Scientist: How does a nanobody grip a surface where aromatic and aliphatic side chains lie among charged ones? Covering the greasy parts usually helps, but burying a charge without a partner is costly. That is the problem at this site on a VOC family protein from Terriglobia.

The target sequence is: MRVLGYTWAGVQTSDLNSSSRFFSDILGLRRVHDGKGLVQFELPSGQLFEVFGSESRYYQFHNCPVVGFQVEDVRAAKQEMESKGIEFMTDVFGDDKEAWAYFRGPDGYLYEIWQTQRPLKAPLRSA

The starting nanobody is: QVQLQESGGGLVQPGGSLRLSCAASGSGFSNYALGWYRQDPGKGRELVALILSEKLIDYAGSVKGRFTISRDNAKNTVYLEMSSLKPEDTAVYYCNAFPPHPLDYDLDFWGQGTQVTVSS

Modelled complex:
């Protein structure tokens, strides 16, 4: 399998309003969605950044993905990664077009592989 | 879409036990995270337990150690095993299904609720 990039990252917080103001006012990220107990920002690249408060159903999973890695085929990637000893914490969710699964990295943090038709935007400047 | 129906509620004495079941119909049960919420009259719904997988489970502090959530994808069913029940656990219990992806903030699916009454 091949990682195509990352599509989102996120952090948990004990104070959703204060943390959200930091990302919007200090870092200047564009606030694009308010979910239940979470705030979503969009970077100029089109990648997403999420902040999870204690009312979010994602909060308790502090080992929830800090980064979602985009792959072409989640089911094939999961099989390959498991053959290399990676512990997947879920089965594959979704369908043939939009699919994801969660795994533990070497330090025990929760990460995600994600298959989507959502395009990644080009970098804002040449690498 | 998924449709949810709770069962197993009832009247129980303090210290007693109940098992709630939530049967799902429709497509894609295995594609959802599942939860139990409860609601007292005049209050909002309170999270009781969540299960993304057998390895990723969360409980409200007030029920931790007393309640156990589990799922059976072959039967399209989520369970809440409640023990050491207290009068404070009296509520309508709702089954909930939602996509387990932070980027998907589409609609939750809810059951109609089942009453649990713990009376002394």
């Amino acid at each position: 399998m091949r990682v195509l990039g990352y599509t989102w990252a996120g952090v948990q917080t004990s104070d959703l309003n204060s943390s959200s103001r930091f990302f919007s006012d200090i870092l200047g990220l564009r606030r694009v969605h308010d979910g239940k107990g979470l705030v979503q920002f969009e970077l100029p690249s089109g990648q997403l950044f999420e902040v999870f408060g204690s009312e979010s159903r994602y909060y308790q999973f502090h080992n929830c993905p800090v980064v979602g890695f985009q792959v072409e085929d989640v089911r094939a990637a999961k099989q390959e990664m498991e053959s290399k000893g990676i512990e997947f914490m879920t089965d594959v969710f979704g369908d043939d077009k939009e699919a994801w699964a969660y795994f533990r990295g070497p330090d025990g943090y929760l990460y995600e592989i994600w298959q989507t038709q959502r395009p990644l935007k080009a970098p804002l400047r040449s690498a | 879409q998924v449709q949810l129906q709770e069962s197993g509620g009832g009247l129980v004495q303090p210290g007693g036990s109940l098992r709630l079941s939530c049967a799902a119909s429709g497509s894609g049960f295995s594609n959802y995270a599942l939860g139990w919420y409860r609601q007292d009259p005049g209050k909002g719904r309170e999270l009781v337990a969540l299960i993304l997988s057998e390895k990723l489970i969360d409980y409200a502090g007030s029920v931790k150690g007393r309640f156990t959530i589990s799922r059976d994808n072959a039967k399209n069913t989520v369970y809440l095993e409640m023990s050491s029940l207290k009068p404070e656990d009296t509520a309508v219990y709702y089954c909930n299904a939602f996509p387990p992806h932070p980027l998907d903030y589409d609609l939750d699916f809810w059951g109609q609720g089942t009453q649990v009454t713990v009376s002394s």

Colleague: The structures and the effect of every change are computed, not measured. Numbering runs sequentially along each chain, with no antibody scheme. Each candidate is made from the best design so far, the parent, and compared with it.

Scientist: What does D58->W do in the binder's CDR2?

Colleague: It leaves the prediction about level. The aspartate already lies against target Q60 and F61. Tryptophan keeps both neighbours and adds a hydrogen bond to Q60, with no evident benefit, so the starting design remains the parent.

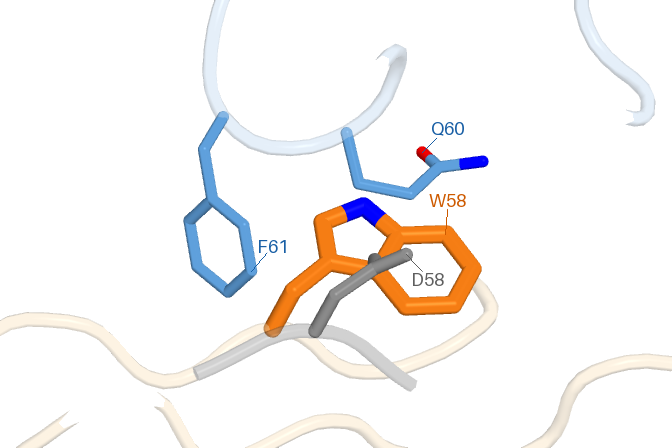
Binder D58->W beside target Q60 and F61, with the old side chain gray, the new one orange and target residues blue. In every panel, a dashed line is a polar contact in that particular model; the description keeps to bonds found in a majority of the models.

Scientist: How about S53->M + P100->K + D108->H, across CDR2 and CDR3?

Colleague: That is a large predicted loss. In the parent, S53 hydrogen-bonds to the backbone of target M89, and D108 forms a salt bridge with target R57. Binder P100 rests on target F93 and W100 while its backbone bonds to target Y102. The candidate cannot be placed reliably, so the loss can't be traced to any one change.

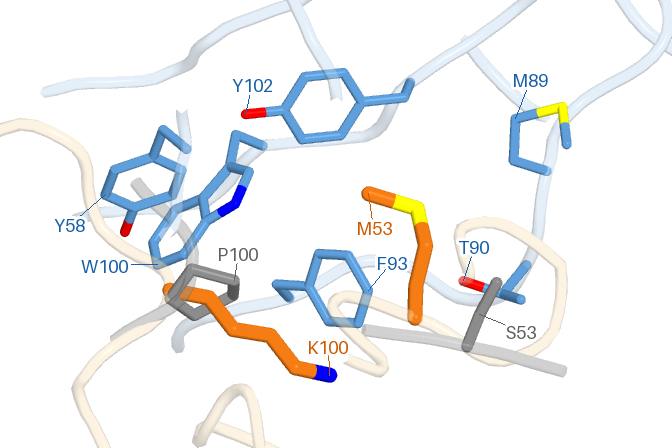
Binder P100->K and S53->M, with target M89, T90, F93, W100 and Y102.

Scientist: And L50->F + S53->T + L56->D, all in CDR2?

Colleague: It is much less likely to bind, by the model. Binder L50 normally touches target R57, S53 bonds to the target backbone, and L56 sits among target F61, M89 and L110. An aspartate would plausibly pay to shed its water in that greasy patch, but with several changes and no dependable pose, that is only an inference.

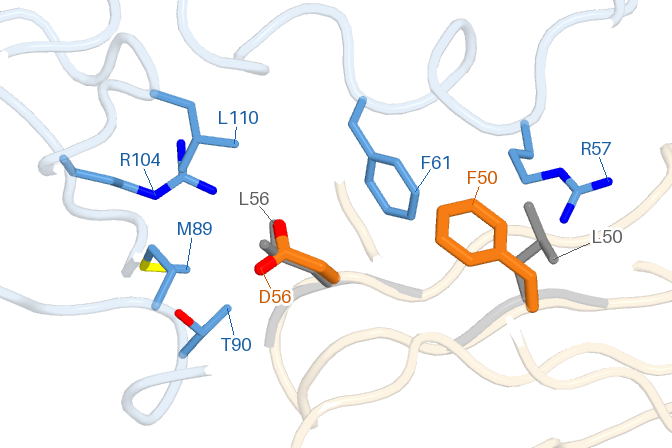
Binder L56->D and L50->F, laid onto the parent's pose near target R57, F61, M89 and L110.

Scientist: What happens with N31->L + F98->L + L103->T, in CDR1 and CDR3?

Colleague: It comes out behind in the prediction. The parent's N31 hydrogen-bonds to the backbone of target G94, its F98 lies against target R57 and Y58, and its L103 meets target W8, L48 and W114. The changes remove an amide, an aromatic ring and some hydrophobic bulk. Where the replacements sit is uncertain, as is which matters.

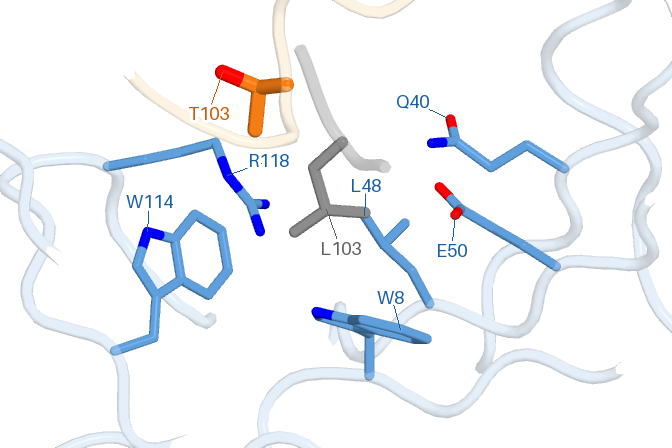
Binder L103->T, with target W8, L48 and W114 among its surroundings.

Scientist: Take S53->N + I57->V + F98->N, in CDR2 and CDR3.

Colleague: Together they are predicted to destabilize the complex greatly, and no trustworthy pose emerges. Binder I57 only grazes target F61 in the parent. Disturbing the hydrogen bond from binder S53, or removing the ring beside target R57 and Y58, seems a likelier cause, though neither is isolated.

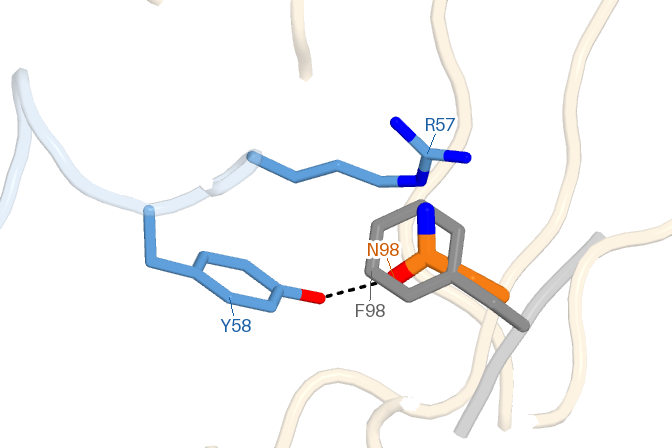
Binder F98->N beside target R57 and Y58.

Scientist: Within CDR3, what about P99->Y + L103->G + Y105->L?

Colleague: Predicted binding is about the same, and the parent stays. Binder Y99 keeps the backbone hydrogen bond to target Y58 and reaches target W100. Glycine gives up leucine's hydrophobic contacts, but its backbone bonds to target Q40 and E50. Binder L105 loses the tyrosine's contact with target H33. The gains and losses may cancel.

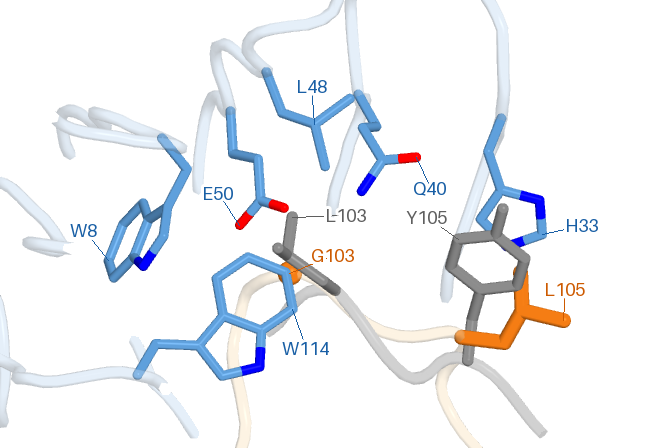
Binder L103->G and Y105->L, with target W8, H33, Q40, L48, E50 and W114.

Scientist: What does P102->R do alone in that loop?

Colleague: It makes no clear difference to the prediction. Proline touches target W8, F52 and Y58, whereas arginine keeps W8 and forms a salt bridge with target E50. Meanwhile binder P100 loses its backbone bond to target Y102. The charge pair may only repay what is lost, and it is not kept.

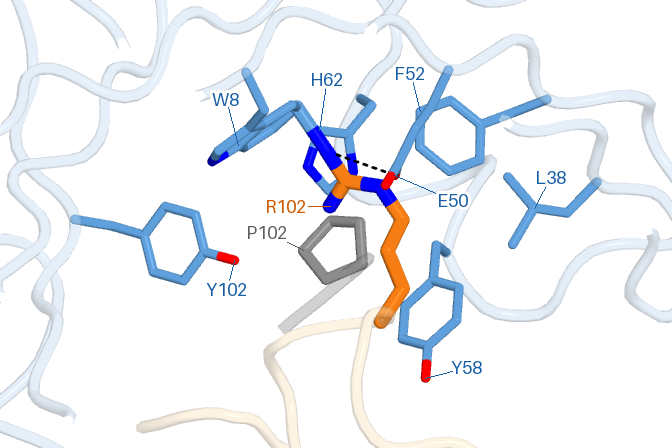
Binder P102->R among target W8, E50, F52, Y58 and Y102.

Scientist: And D104->F, also in CDR3?

Colleague: That is a predicted gain, and the candidate becomes the parent. The aspartate hardly reaches target Y58, while phenylalanine settles against target W100 and W114. Binder H101 also gains a hydrogen bond to target W8. The likely benefit is that a little-used charge gives way to a ring able to cover broad tryptophan surfaces.

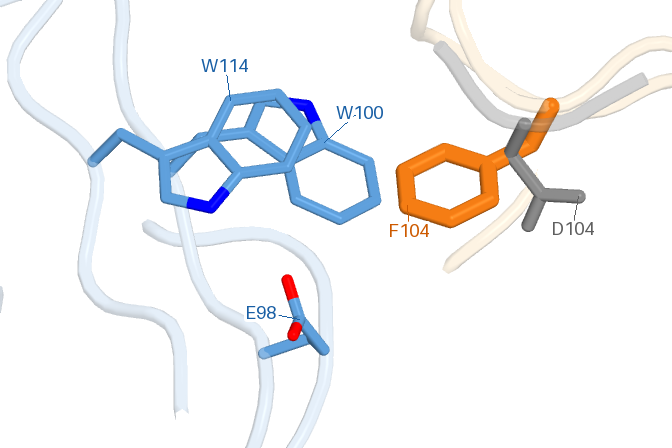
Binder D104->F near target E98, W100 and W114.

Scientist: How does S30->R fare in CDR1?

Colleague: It roughly ties with the parent in the prediction and is not carried forward. Serine and arginine alike only brush target F93, so the added length and charge apparently find nothing to engage.

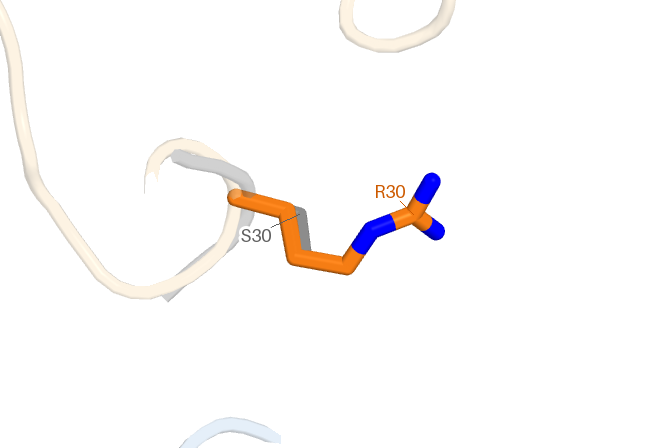
Binder S30->R, with no target residue close enough to be drawn.

Scientist: What about P99->I + P102->M + L103->A in CDR3?

Colleague: By the model, it is about as likely to bind, so the parent stands. Isoleucine trades the backbone bond to target Y58 for contact with target W100. Alanine scarcely reaches target W114, but methionine takes over target W8, L48, E50 and W114, the patch that binder L103 covers in the parent. Binder H101 loses its hold on target W8. This suggests that neighbouring loop positions can stand in for each other.

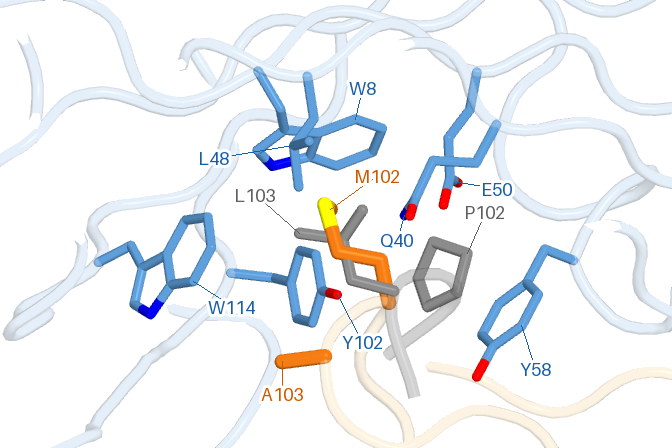
Binder P102->M and L103->A, with target W8, L48, E50 and W114.

Scientist: And P102->G + F104->R + Y105->F, in the same loop?

Colleague: That is a far poorer predicted binder. Glycine loses nearly all of proline's packing. Arginine leaves target W100 and W114 to lie against target E98 and pair with target D95, while binder F105 keeps target H33 but not L38. Other contacts go too, including binder L56 with target L110 and binder L103 with target W8. A new salt bridge seems unable to offset lost packing and perhaps a floppier loop, though the blame can't be divided.

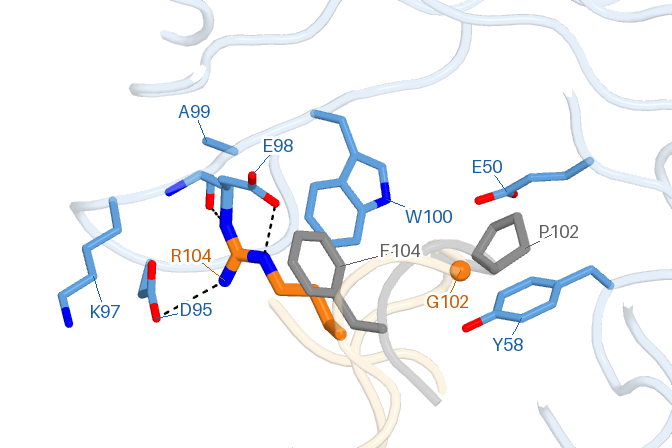
Binder F104->R and P102->G, with target E50, Y58, D95, E98 and W100.

Scientist: What comes of N31->L + F98->E + H101->V, in CDR1 and CDR3?

Colleague: It falls far behind in the prediction, with no reliable placement. The parent's H101 hydrogen-bonds to target W8 and E112 and lies against target W100 and W114, a dual role that valine's side chain cannot fill. But the amide of binder N31 and the ring of binder F98 vanish too, so the histidine's share is unknown.

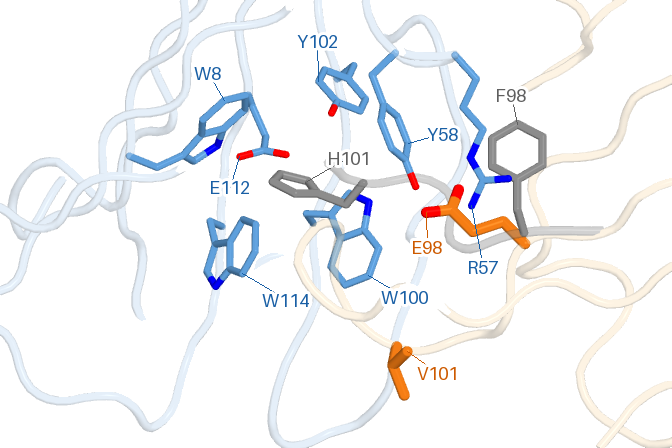
Binder H101->V and F98->E, laid onto the parent's pose near target W8, R57, Y58, W100, E112 and W114.

Scientist: What does P102->R do now that the binder carries F104?

Colleague: Again the prediction hardly moves, and the parent is retained. Arginine leaves target F52, Y58 and H62, packs against target W8, L48 and W114, pairs with target E50 and E112, and hydrogen-bonds to target Q40 and Y102. However, binder P99 and H101 lose hydrogen bonds, and binder L56 parts from target L110. Those losses, with the cost of burying charges, may absorb the benefit.

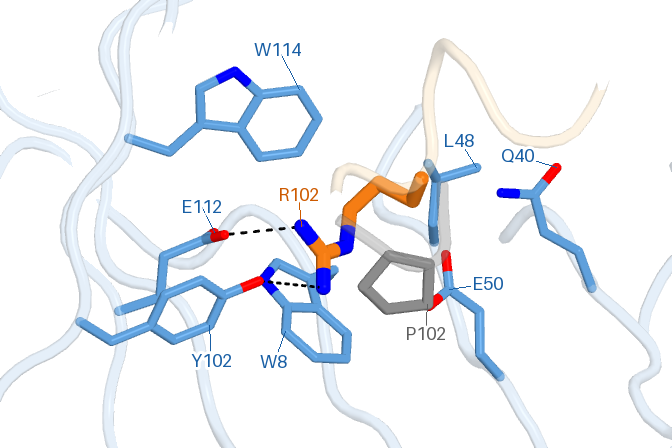
Binder P102->R among target W8, Q40, E50, Y102, E112 and W114.

Scientist: How about L56->M + P102->V + Y105->P, across CDR2 and CDR3?

Colleague: This set is predicted to stabilize the complex greatly, and it becomes the parent. Methionine keeps leucine's partners, target F61, M89 and L110. Valine keeps target W8, exchanges target F52, Y58 and H62 for L48, E50 and W114, and bonds through its backbone to target Q40. Binder P105 retains target H33 and L38 and adds Q40.

The surrounding loop adjusts as well. Binder P99 meets target W100, binder L103 meets target E98, and binder D106 hydrogen-bonds to target H33, while binder P100 leaves target W100 and binder H101 leaves target W8. Relocating a proline may favor a better-fitting loop shape, but this comparison credits only the whole set.

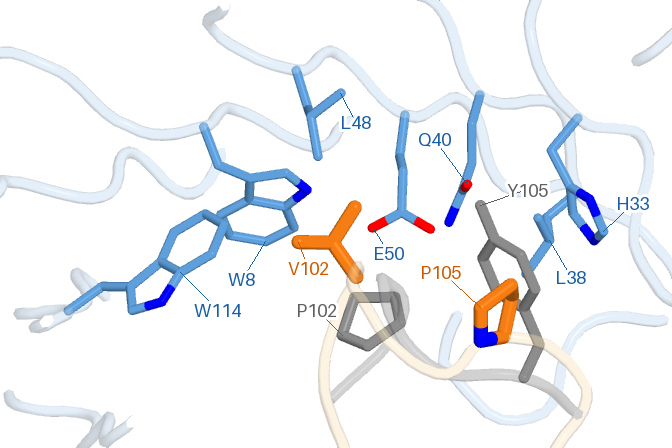
Binder P102->V and Y105->P, with target W8, H33, L38, Q40, L48, E50 and W114.

Scientist: What of L52->Y + F98->L + L103->M, in those same loops?

Colleague: The predicted loss is large. Tyrosine still touches target F61, and methionine still touches target E98 and W114. Binder L98 keeps target R57 but loses Y58, binder L50 leaves target R57, and binder L47 picks up target Q60. Thinner packing around target R57 and Y58 may matter, but these modest shifts don't fully explain the drop.

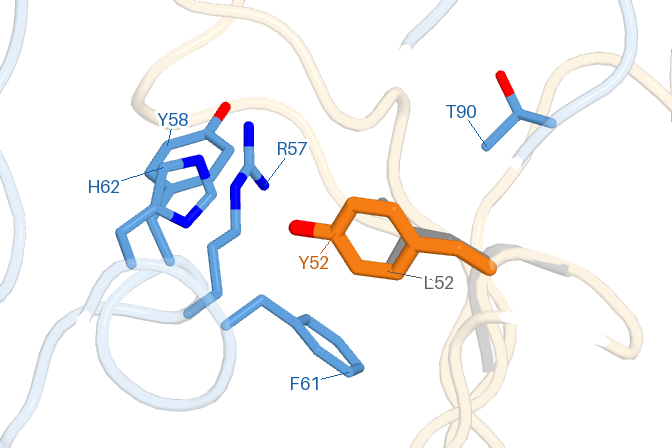
Binder L52->Y, with target R57, Y58, F61, H62 and T90.

Scientist: And P105->Y alone, restoring the original CDR3 residue?

Colleague: That candidate is less likely to bind, by the model. Tyrosine keeps target H33 and L38, loses Q40, and adds target Y58 and E50, with a hydrogen bond to the latter. Despite those additions, proline is favored in this background, perhaps because its ring restrains the backbone in a useful shape.

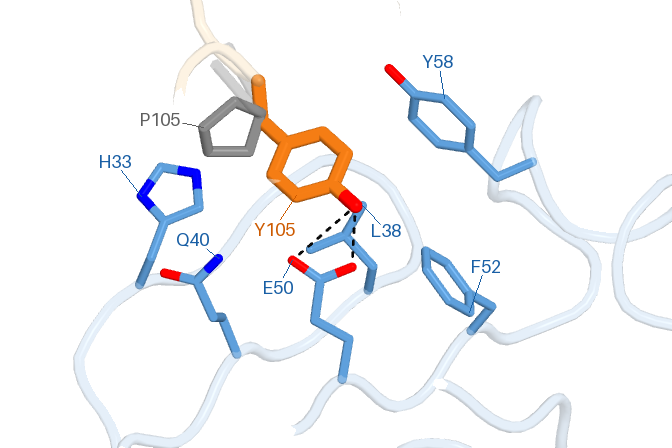
Binder P105->Y near target H33, L38, Q40, E50 and Y58.

Scientist: What does P100->I do in CDR3?

Colleague: It makes a much poorer predicted binder. The backbone bonds to target W100 and Y102 survive, but the side chain moves from target F93 to target Y58 and H62. Binder F98 loses target Y58, and binder L50 loses target R57. Isoleucine may crowd its neighbours, which suggests that proline's shape matters more here than greasiness alone.

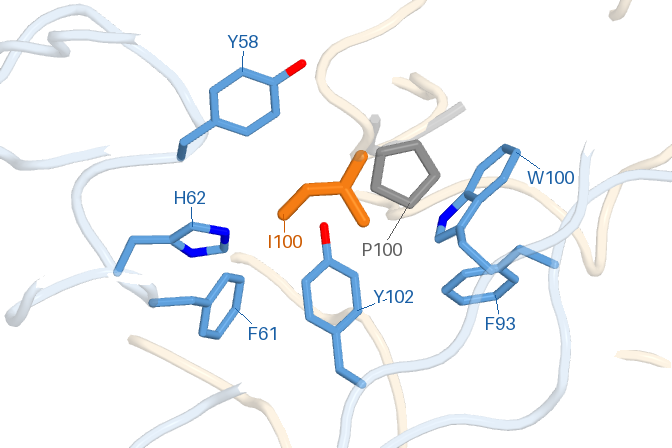
Binder P100->I, with target Y58, H62, F93, W100 and Y102.

Scientist: Which design is best overall?

Colleague: The one carrying L56->M + P102->V + D104->F + Y105->P. It comes out far ahead of the start in the prediction, with moderate confidence in its modelled interface.

Its sequence is: QVQLQESGGGLVQPGGSLRLSCAASGSGFSNYALGWYRQDPGKGRELVALILSEKMIDYAGSVKGRFTISRDNAKNTVYLEMSSLKPEDTAVYYCNAFPPHVLFPDLDFWGQGTQVTVSS

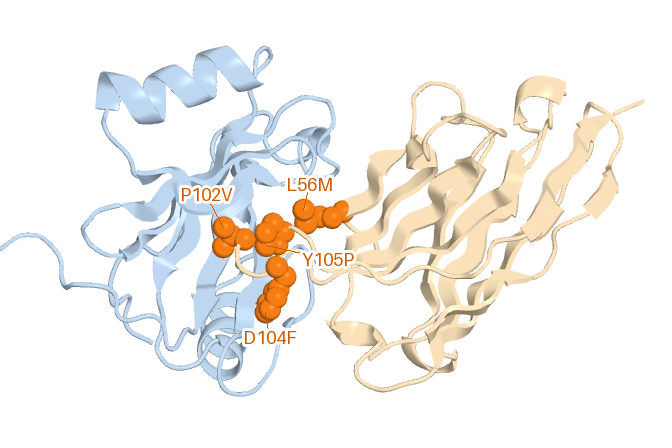
The whole final complex, with the target pale blue, the binder pale orange and the side chains that differ from the start as orange spheres.

Scientist: So what does this target want from a binder?

Colleague: The predictions favor a largely hydrophobic CDR3 with well-placed prolines. Single changes support an aromatic F104 by target W100, P100 by target F93, and P105 by target H33, L38 and Q40. On less direct evidence, they favor an aromatic F98 against target R57 and Y58, H101 bonding to target E112, and a nonpolar V102 against target W8, L48 and W114.

In CDR2, they favor leucine or methionine at position 56 over target F61, M89 and L110, and a small hydrogen-bonding S53 by the backbone of target M89. Binder K55 and D108 supply charge partners for target E87 and R57, respectively.

The predictions argue against isoleucine at binder position 100 or a return to tyrosine at 105. Replacing binder S53 or F98, or putting a charge at 56, also looks risky, although those changes appear only in combinations. Binder positions 30, 58, 99 and 103 tolerate some substitutions. Avoid trading away hydrophobic fit merely to add a salt bridge, since no candidate that adds one improves predicted binding.